The target is a DUF2249 domain-containing protein from Emticicia.

Target sequence: MTTQQVDNILEKLGDTALLDNFTAVLHEGDLLHILYPTFTLLHYETLIEFCAEEELFFYSANNKGSFQLTLLNDPVYDGE

Starting antibody Fv, numbered sequentially along each chain: VH: QVQLQQSGAELVRPGTSVKISCKASGYTSSSYGMGWVKQRPGHGLEWIGDILPVVGTTNYNEKFKGKATLTADTSSSTAYMQLSSLTSEDSAVYFCATHNMVTSYWGQGTTLTVSS VL: DIQMTQSSSSFSVSLGDRTTITCKASEDIFDWLAWFQQKPGNAPRLLISGASNLETGVPSRFSGSGSGKDYTLSITSLQTEDVATYYCQQYFSTTFTFGGGTKLEIK

Computed backbone of the complex, before any changes:
Amino acid sequence: MTTQQVDNILEKLGDTALLDNFTAVLHEGDLLHILYPTFTLLHYETLIEFCAEEELFFYSANNKGSFQLTLLNDPVYDGE
Amino acid sequence: QVQLQQSGAELVRPGTSVKISCKASGYTSSSYGMGWVKQRPGHGLEWIGDILPVVGTTNYNEKFKGKATLTADTSSSTAYMQLSSLTSEDSAVYFCATHNMVTSYWGQGTTLTVSS
Amino acid sequence: DIQMTQSSSSFSVSLGDRTTITCKASEDIFDWLAWFQQKPGNAPRLLISGASNLETGVPSRFSGSGSGKDYTLSITSLQTEDVATYYCQQYFSTTFTFGGGTKLEIK
Repeated sequence: MTTQQVDNILEKLGDTALLDNFTAVLHEGDLLHILYPTFTLLHYETLIEFCAEEELFFYSANNKGSFQLTLLNDPVYDGE
Repeated sequence: QVQLQQSGAELVRPGTSVKISCKASGYTSSSYGMGWVKQRPGHGLEWIGDILPVVGTTNYNEKFKGKATLTADTSSSTAYMQLSSLTSEDSAVYFCATHNMVTSYWGQGTTLTVSS
Repeated sequence: DIQMTQSSSSFSVSLGDRTTITCKASEDIFDWLAWFQQKPGNAPRLLISGASNLETGVPSRFSGSGSGKDYTLSITSLQTEDVATYYCQQYFSTTFTFGGGTKLEIK
């Protein structure tokens, strides 16, 4: 992801519940991470709708007790 | 290299408002947050809140809700903190700092003196 | 809010000695802990992130350890430039909080 693509995604996220109760946003190459101390059902429902509308993919991980959401454009992703 | 330049010292009367600025340079991304910290002698460091400038989304320490208002202007790479209804308890040094998981870069501080 | 407690407000230590500064969280913070150094008239300086990750340019005599609620900053072979106030900070929750600070002084 470019800096401009990240900014565009964040601007669109600002209209959604996904930018409620997060602790950090991290851009690493093609990946955009958002960290949450608690990930709610509202977050999850919003995520599904957002990614479908924006044609984004996502995955998640536990990062030391925080929920780490990762957004990306291209699903060509070997060795997850 | 990220550099944060804060506005100069302020001497103000109780009951007024003040707006402190923090201009960032050396950024190429607006995904970084900007945090604000209060320091009074004998009281250590207090986190006031943070803002994600690209969106304007804010998180406030409950203690500072109604006291502090955080804003940002991405076109000038400048974040702002307004403090309202000033009292002598608001006399402090205020820092802006980058907020990207942890606070790595800090402004030089802005001294606010509320004289009664 | 998660409260951060530094039980000692000041220490007097001799040059070259090893010293430790402790920090206790009111709940588990899962190593989401930073240590800062501050000298009078200056902004705080990040020393340690993630409880134990030494920041670039910080001397190797500084180290961090701990887990859960209990965390420690260690300084081996104390130097004159290490005279400062040290703060811990948690960044696990959405409201970050600092410890009250520990001032190191030379005997």

All structures and binding effects here are computed, not measured.

## Variant 1

The starting design is the first template and takes heavy V54L/H99R and light W32H. Heavy V54 rests on target D7 and L10, and heavy H99 grazes target T23. Light W32 lies against target L35, N63 and K64, hydrogen-bonding to the K64 backbone.

Compared with the template, the variant shows a predicted loss of affinity. Heavy L54 adds target E11 and heavy R99 bonds to the target T23 backbone, but light H32 retains only packing against target K64, and heavy S30 loses its bond to target D7. These losses may outweigh the gains.

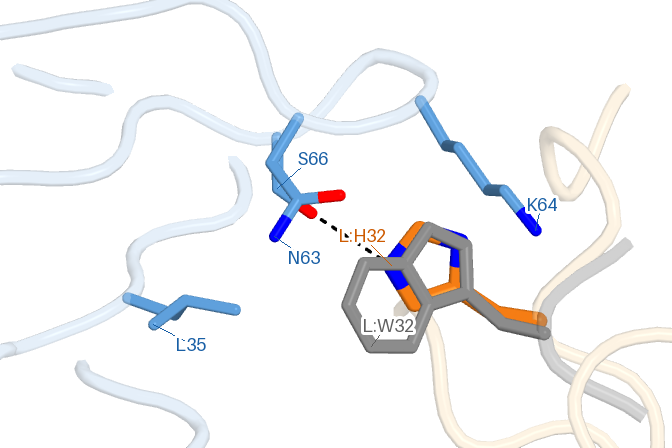
Light W32H beside target L35, N63, K64 and S66, with the old side chain gray, the new one orange and target residues blue. The close-ups each come from a single predicted structure, whose polar contacts are dashed; the discussion ignores those that don't recur across predictions.

## Variant 2

Heavy S31I/M101V replaces a serine against target V25 and a methionine against target A24, L26 and L35. After these substitutions, the binder is predicted to hold the target far more loosely than the template does. No reliable pose emerges, though valine may be too short for that hydrophobic patch.

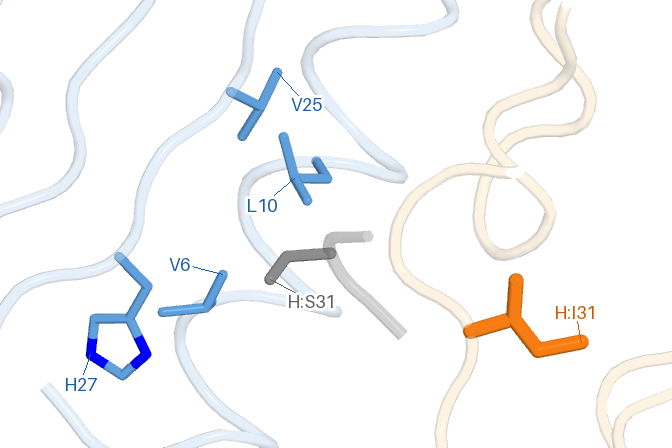
Heavy S31I, overlaid on the template's pose, near target V6, L10, V25 and H27.

## Variant 3

Heavy V55L/N100F enlarges a valine that contacts target L10 and L19 and an asparagine that skims target V25 and L26. Introducing the pair sharply lowers predicted affinity. The binder cannot be placed with confidence, so crowding is only a possible cause.

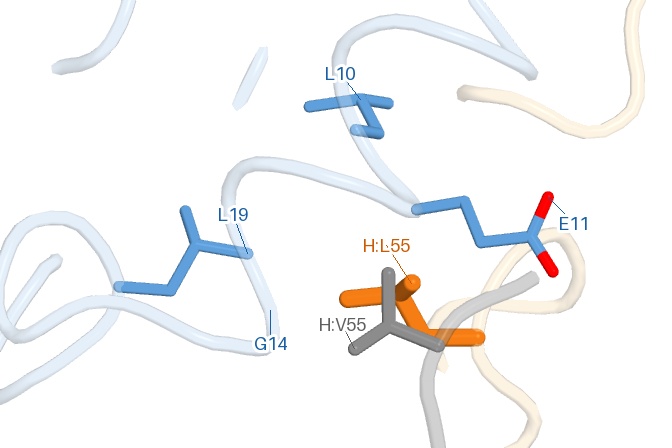
Heavy V55L with target L10, E11, G14 and L19.

## Variant 4

Light D31E/Y91R changes an aspartate that brushes target K64 and a tyrosine with no consistent target contact. Relative to the template, the variant gains predicted affinity and becomes the new template.

Light E31 still only brushes target K64, and light R91 just reaches target T23. Light F96 now packs against target T23, while light F92 leaves target G65. The benefit may be indirect, through a resettling of light CDR3.

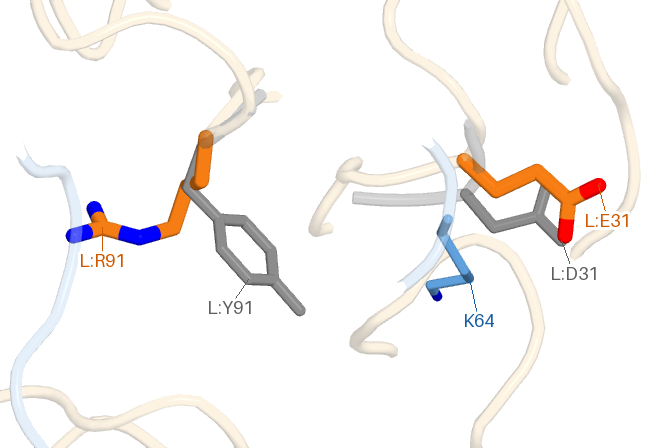
Light D31E/Y91R with target K64.

## Variant 5

Heavy S30N comes with light W32M/F92I. Heavy S30 hydrogen-bonds to target D7, light W32 covers target L35, N63 and K64, and light F92 meets target P37. The modelled binder then holds on far more loosely than the template. Its pose is uncertain, but removing two aromatic rings, including tryptophan's hydrogen-bond donor, is a plausible cost.

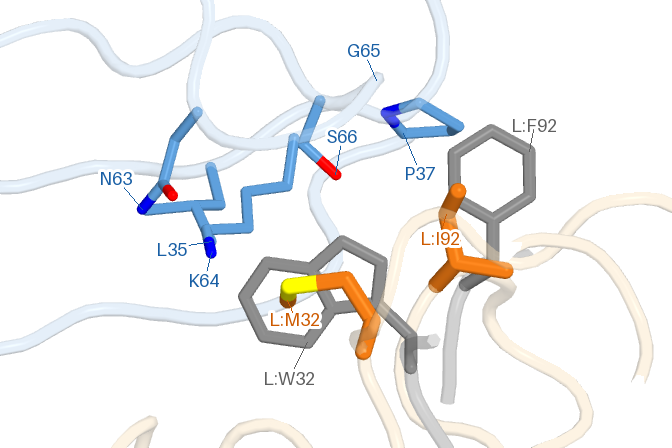
Light W32M/F92I among target L35, P37, N63, K64, G65 and S66.

## Variant 6

Heavy S30R and light S93H replace serines that, respectively, bond to target D7 and graze target T23. Introducing them lowers computed affinity. Heavy R30 contacts target T3 and forms a salt bridge with target D7, while light H93 stays marginal. The contacts do not explain the loss.

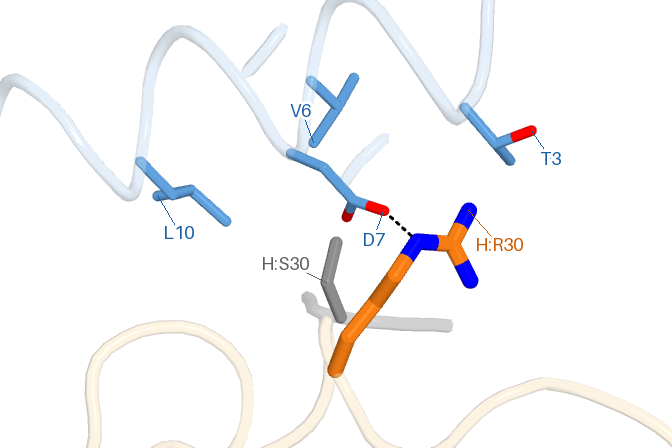
Heavy S30R near target T3, V6, D7 and L10.

## Variant 7

Heavy M101L joins light F30Y/F92Y. Heavy M101 sits on target A24, L26 and L35, light F30 on target K64 and G65, and light F92 on target P37. Against the template, the variant shows a drop in predicted affinity. All three new residues keep the same partners, leaving the cause unclear.

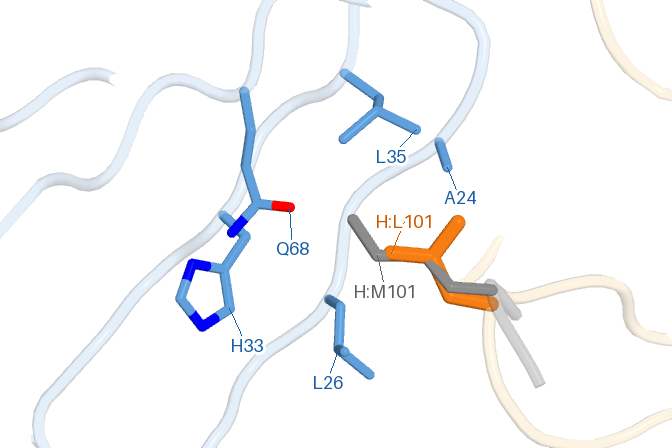
Heavy M101L with target A24, L26, H33, L35 and Q68.

## Variant 8

Heavy V55H/N100D alters the valine on target L10 and L19 and the asparagine now resting on target L26. Afterward, the binder is expected to grip far more loosely than the template.

Heavy H55 shifts to target E11 and G14, hydrogen-bonding to the G14 backbone and to target D15, while heavy D100 only skims target V25. The new polar bonds apparently do not repay the lost leucine contacts.

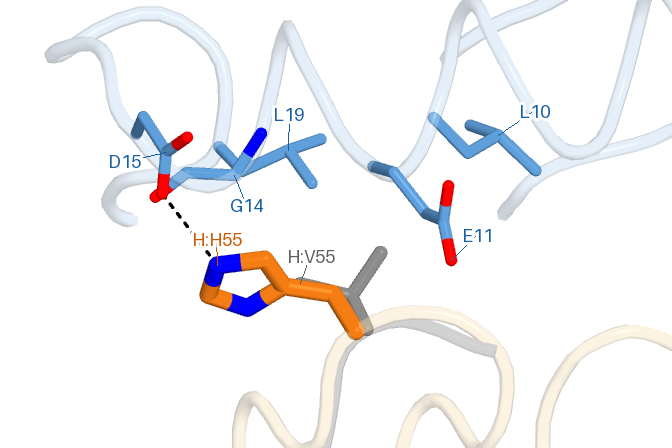
Heavy V55H beside target L10, E11, G14, D15 and L19.

## Variant 9

Light W32M/F96M removes the indole covering target L35, N63 and K64 and the phenyl ring against target T23. Introducing the methionines greatly lowers predicted affinity. There is no dependable pose to inspect, but flexible chains may be poor replacements for flat, rigid rings.

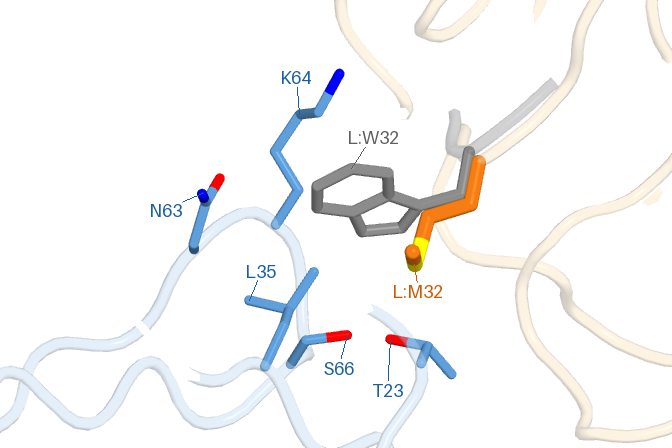
Light W32M, overlaid on the template's pose, with target T23, L35, N63, K64 and S66.

## Variant 10

Heavy V54F and light S93G change a valine on target D7 and L10 and a serine at the edge of target T23. Compared with the template, the variant shows a large loss of computed affinity.

Heavy F54 keeps target D7 but loses L10, and heavy M101 loses target A24. Light G93 remains peripheral. The ring may fit poorly against the target helix, or glycine may loosen its loop.

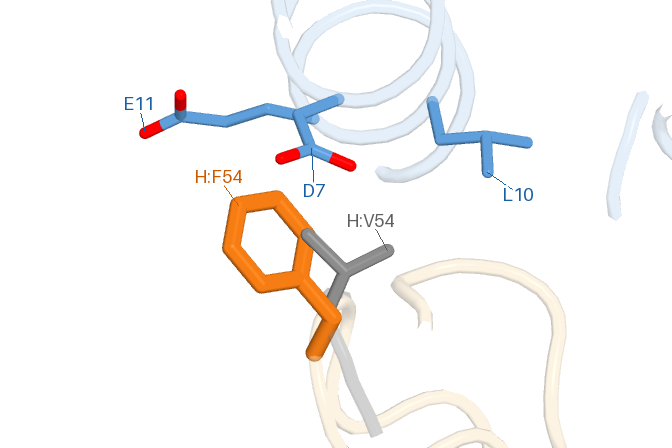
Heavy V54F near target D7, L10 and E11.

## Variant 11

Heavy S30I/S31R replaces the serine bonded to target D7 and its neighbor, which brushes target V25 and H27. After both substitutions, the binder is predicted to hold on about as tightly as the template, which is retained.

Heavy I30 has no consistent contact, but heavy R31 reaches target T3 and forms a salt bridge with target D7. One polar link to D7 may compensate for the other.

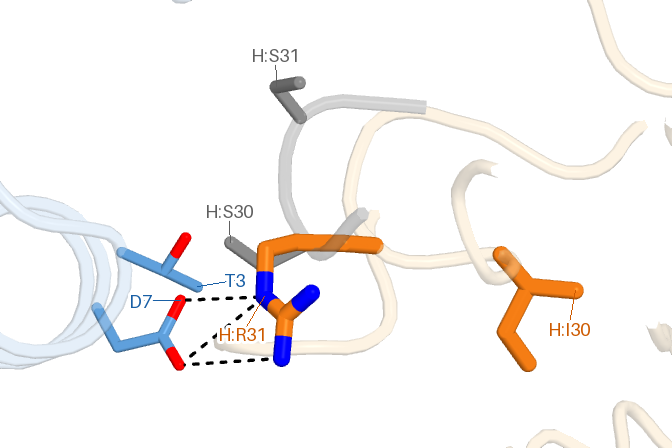
Heavy S30I/S31R with target T3 and D7, the template overlaid on the variant's pose.

## Variant 12

Heavy V55M and light W32L replace the valine against target L10 and L19 and the tryptophan against target L35, N63 and K64. Together they steeply lower modelled affinity. The pose is unresolved, though the result fits earlier losses in variants that enlarge heavy V55 or remove light W32.

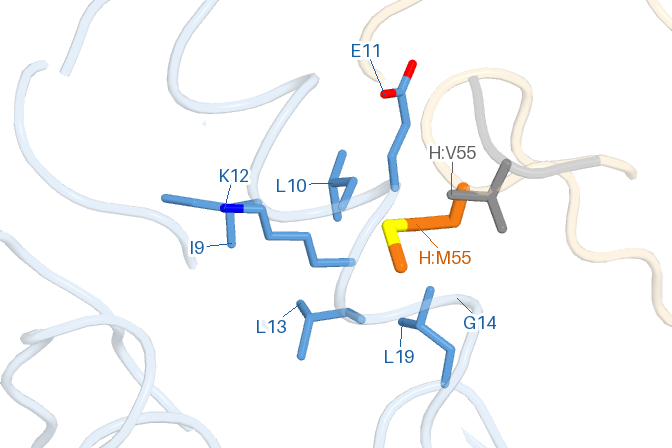
Heavy V55M, overlaid on the template's pose, near target L10, E11, G14 and L19.

## Variant 13

Heavy M101L/V102Y accompanies light F30Y. Heavy M101 contacts target A24, L26 and L35, heavy V102 has no regular target partner, and light F30 lies on target K64 and G65. Relative to the template, the variant shows a predicted gain in affinity and takes its place.

Heavy L101 keeps target A24 and L35, heavy Y102 grazes target L26 and N63, and light Y30 keeps both partners. Light F92 gains a backbone hydrogen bond to target T23 and contact with target S66. Variant 7 shares two of these substitutions, so the difference lies in adding heavy Y102, keeping light F92, or both.

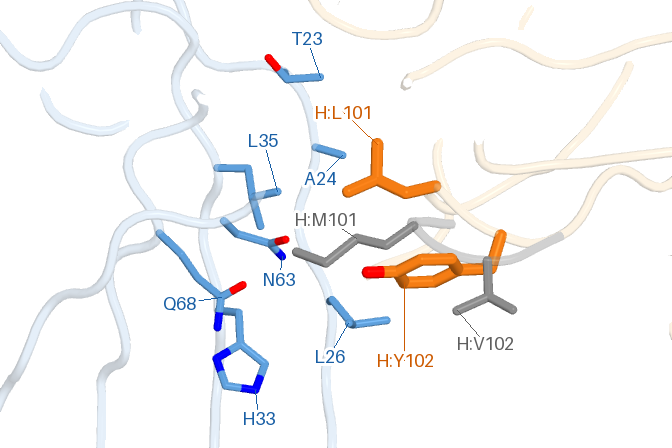
Heavy M101L/V102Y near target A24, L26, L35 and N63.

## Variant 14

Heavy S30I/L52I/L101Q changes three sites. Heavy S30 bonds to target D7, heavy L52 skims target L10, L19, F22 and V25, and heavy L101 covers target A24 and L35. The resulting binder is predicted to hold on more loosely than the template.

Heavy I52 settles on target F22, but heavy I30 loses the bond and heavy Q101 keeps only target L35. A polar amide probably suits that patch poorly, and no arginine takes over target D7 as in variant 11.

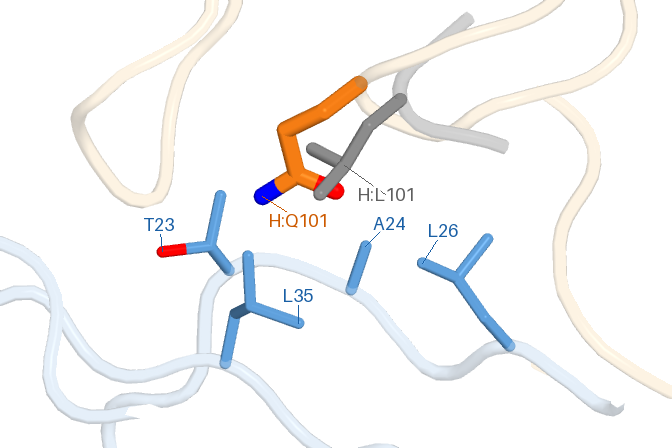
Heavy L101Q with target T23, A24, L26 and L35.

## Variant 15

Heavy L101Y is combined with light Y30V/F92S. Heavy L101 meets target A24 and L35, light Y30 meets target K64 and G65, and light F92 engages target T23, P37 and S66. Introducing all three greatly lowers expected affinity. With no trustworthy pose, extra bulk at heavy 101 and the loss of two light-chain rings both remain possible causes.

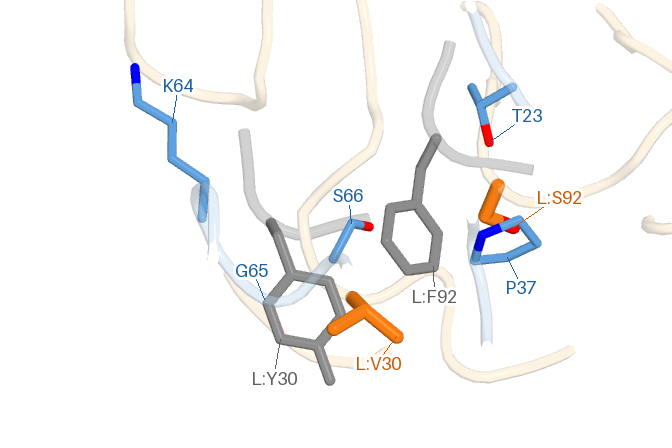
Light Y30V/F92S among target T23, P37, K64, G65 and S66.

## Variant 16

Heavy V55S/N100D replaces the valine on target L10 and L19 and the asparagine on target L26. Compared with the template, the variant gains predicted affinity and is carried forward.

Heavy S55 only brushes target L10, E11, G14 and L19, and heavy D100 has no lasting contact, so added packing does not explain the gain. Variant 8 pairs the same aspartate with histidine, albeit on an earlier template, which suggests that a small residue at heavy 55 fits more easily beside the target helix.

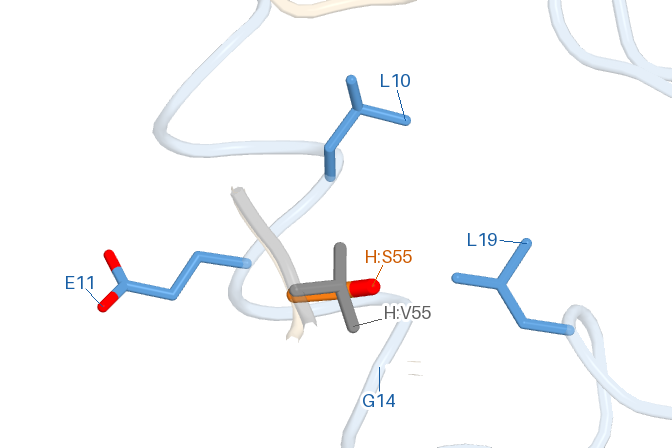
Heavy V55S beside target L10, E11, G14 and L19.

## Variant 17

In heavy T28I/T57A/S104D, only T57 starts with a steady partner, target L19. After these substitutions, the modelled binder holds on more loosely than the template.

Heavy A57 contacts target L19 and F22, while heavy I28 and D104 stay unengaged. Elsewhere, heavy N59 bonds to the target F22 backbone, but heavy L101 loses target L35 and light F92 loses its bond to target T23. A shift in pose may trade away the more valuable contacts.

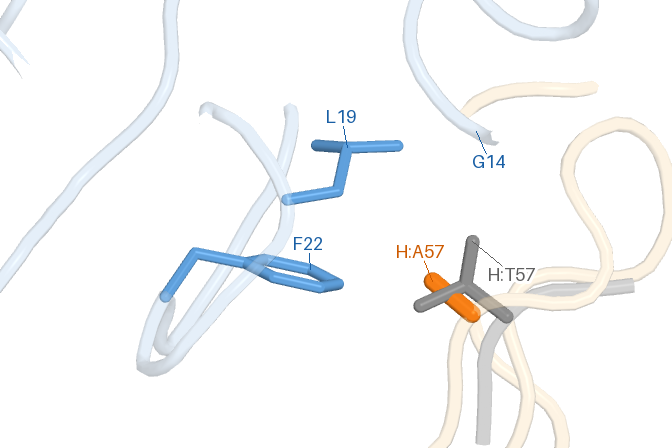
Heavy T57A with target G14, L19 and F22.

## Resulting design

Variant 16 is the best overall, with far higher predicted affinity than the start and a confidently modelled interface. It carries heavy V55S/N100D/M101L/V102Y and light F30Y/D31E/Y91R.

Final sequence: VH: QVQLQQSGAELVRPGTSVKISCKASGYTSSSYGMGWVKQRPGHGLEWIGDILPVSGTTNYNEKFKGKATLTADTSSSTAYMQLSSLTSEDSAVYFCATHDLYTSYWGQGTTLTVSS VL: DIQMTQSSSSFSVSLGDRTTITCKASEDIYEWLAWFQQKPGNAPRLLISGASNLETGVPSRFSGSGSGKDYTLSITSLQTEDVATYYCQQRFSTTFTFGGGTKLEIK

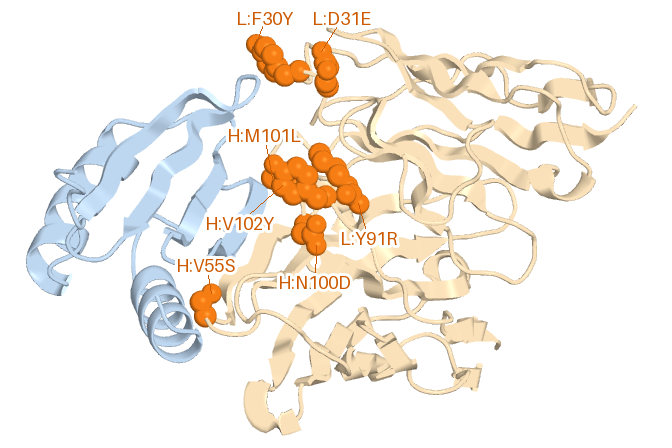
The final complex, with the target pale blue, the binder pale orange and side chains that differ from the start as orange spheres.

The predictions favor an aromatic light-chain surface: W32 on target L35, N63 and K64, Y30 on target K64 and G65, F92 on target P37 and S66, and F96 on target T23. Light T94 adds contact with target N21, F22 and P37.

On the heavy chain, they favor leucine or methionine at 101 for the hydrophobic patch at target A24 and L35. Along the target helix, they favor a polar partner for D7, such as heavy S30, a compact valine at heavy 54 and a small residue at heavy 55. The improved variants all preserve the main anchors while changing residues at the margins.

The predictions disfavor replacing light W32 or F92, enlarging heavy 54 or 55, and putting valine, glutamine or tyrosine at heavy 101. A new salt bridge or hydrogen bond does not guarantee a predicted gain. Every variant combines substitutions, so each preference for a single position remains an inference.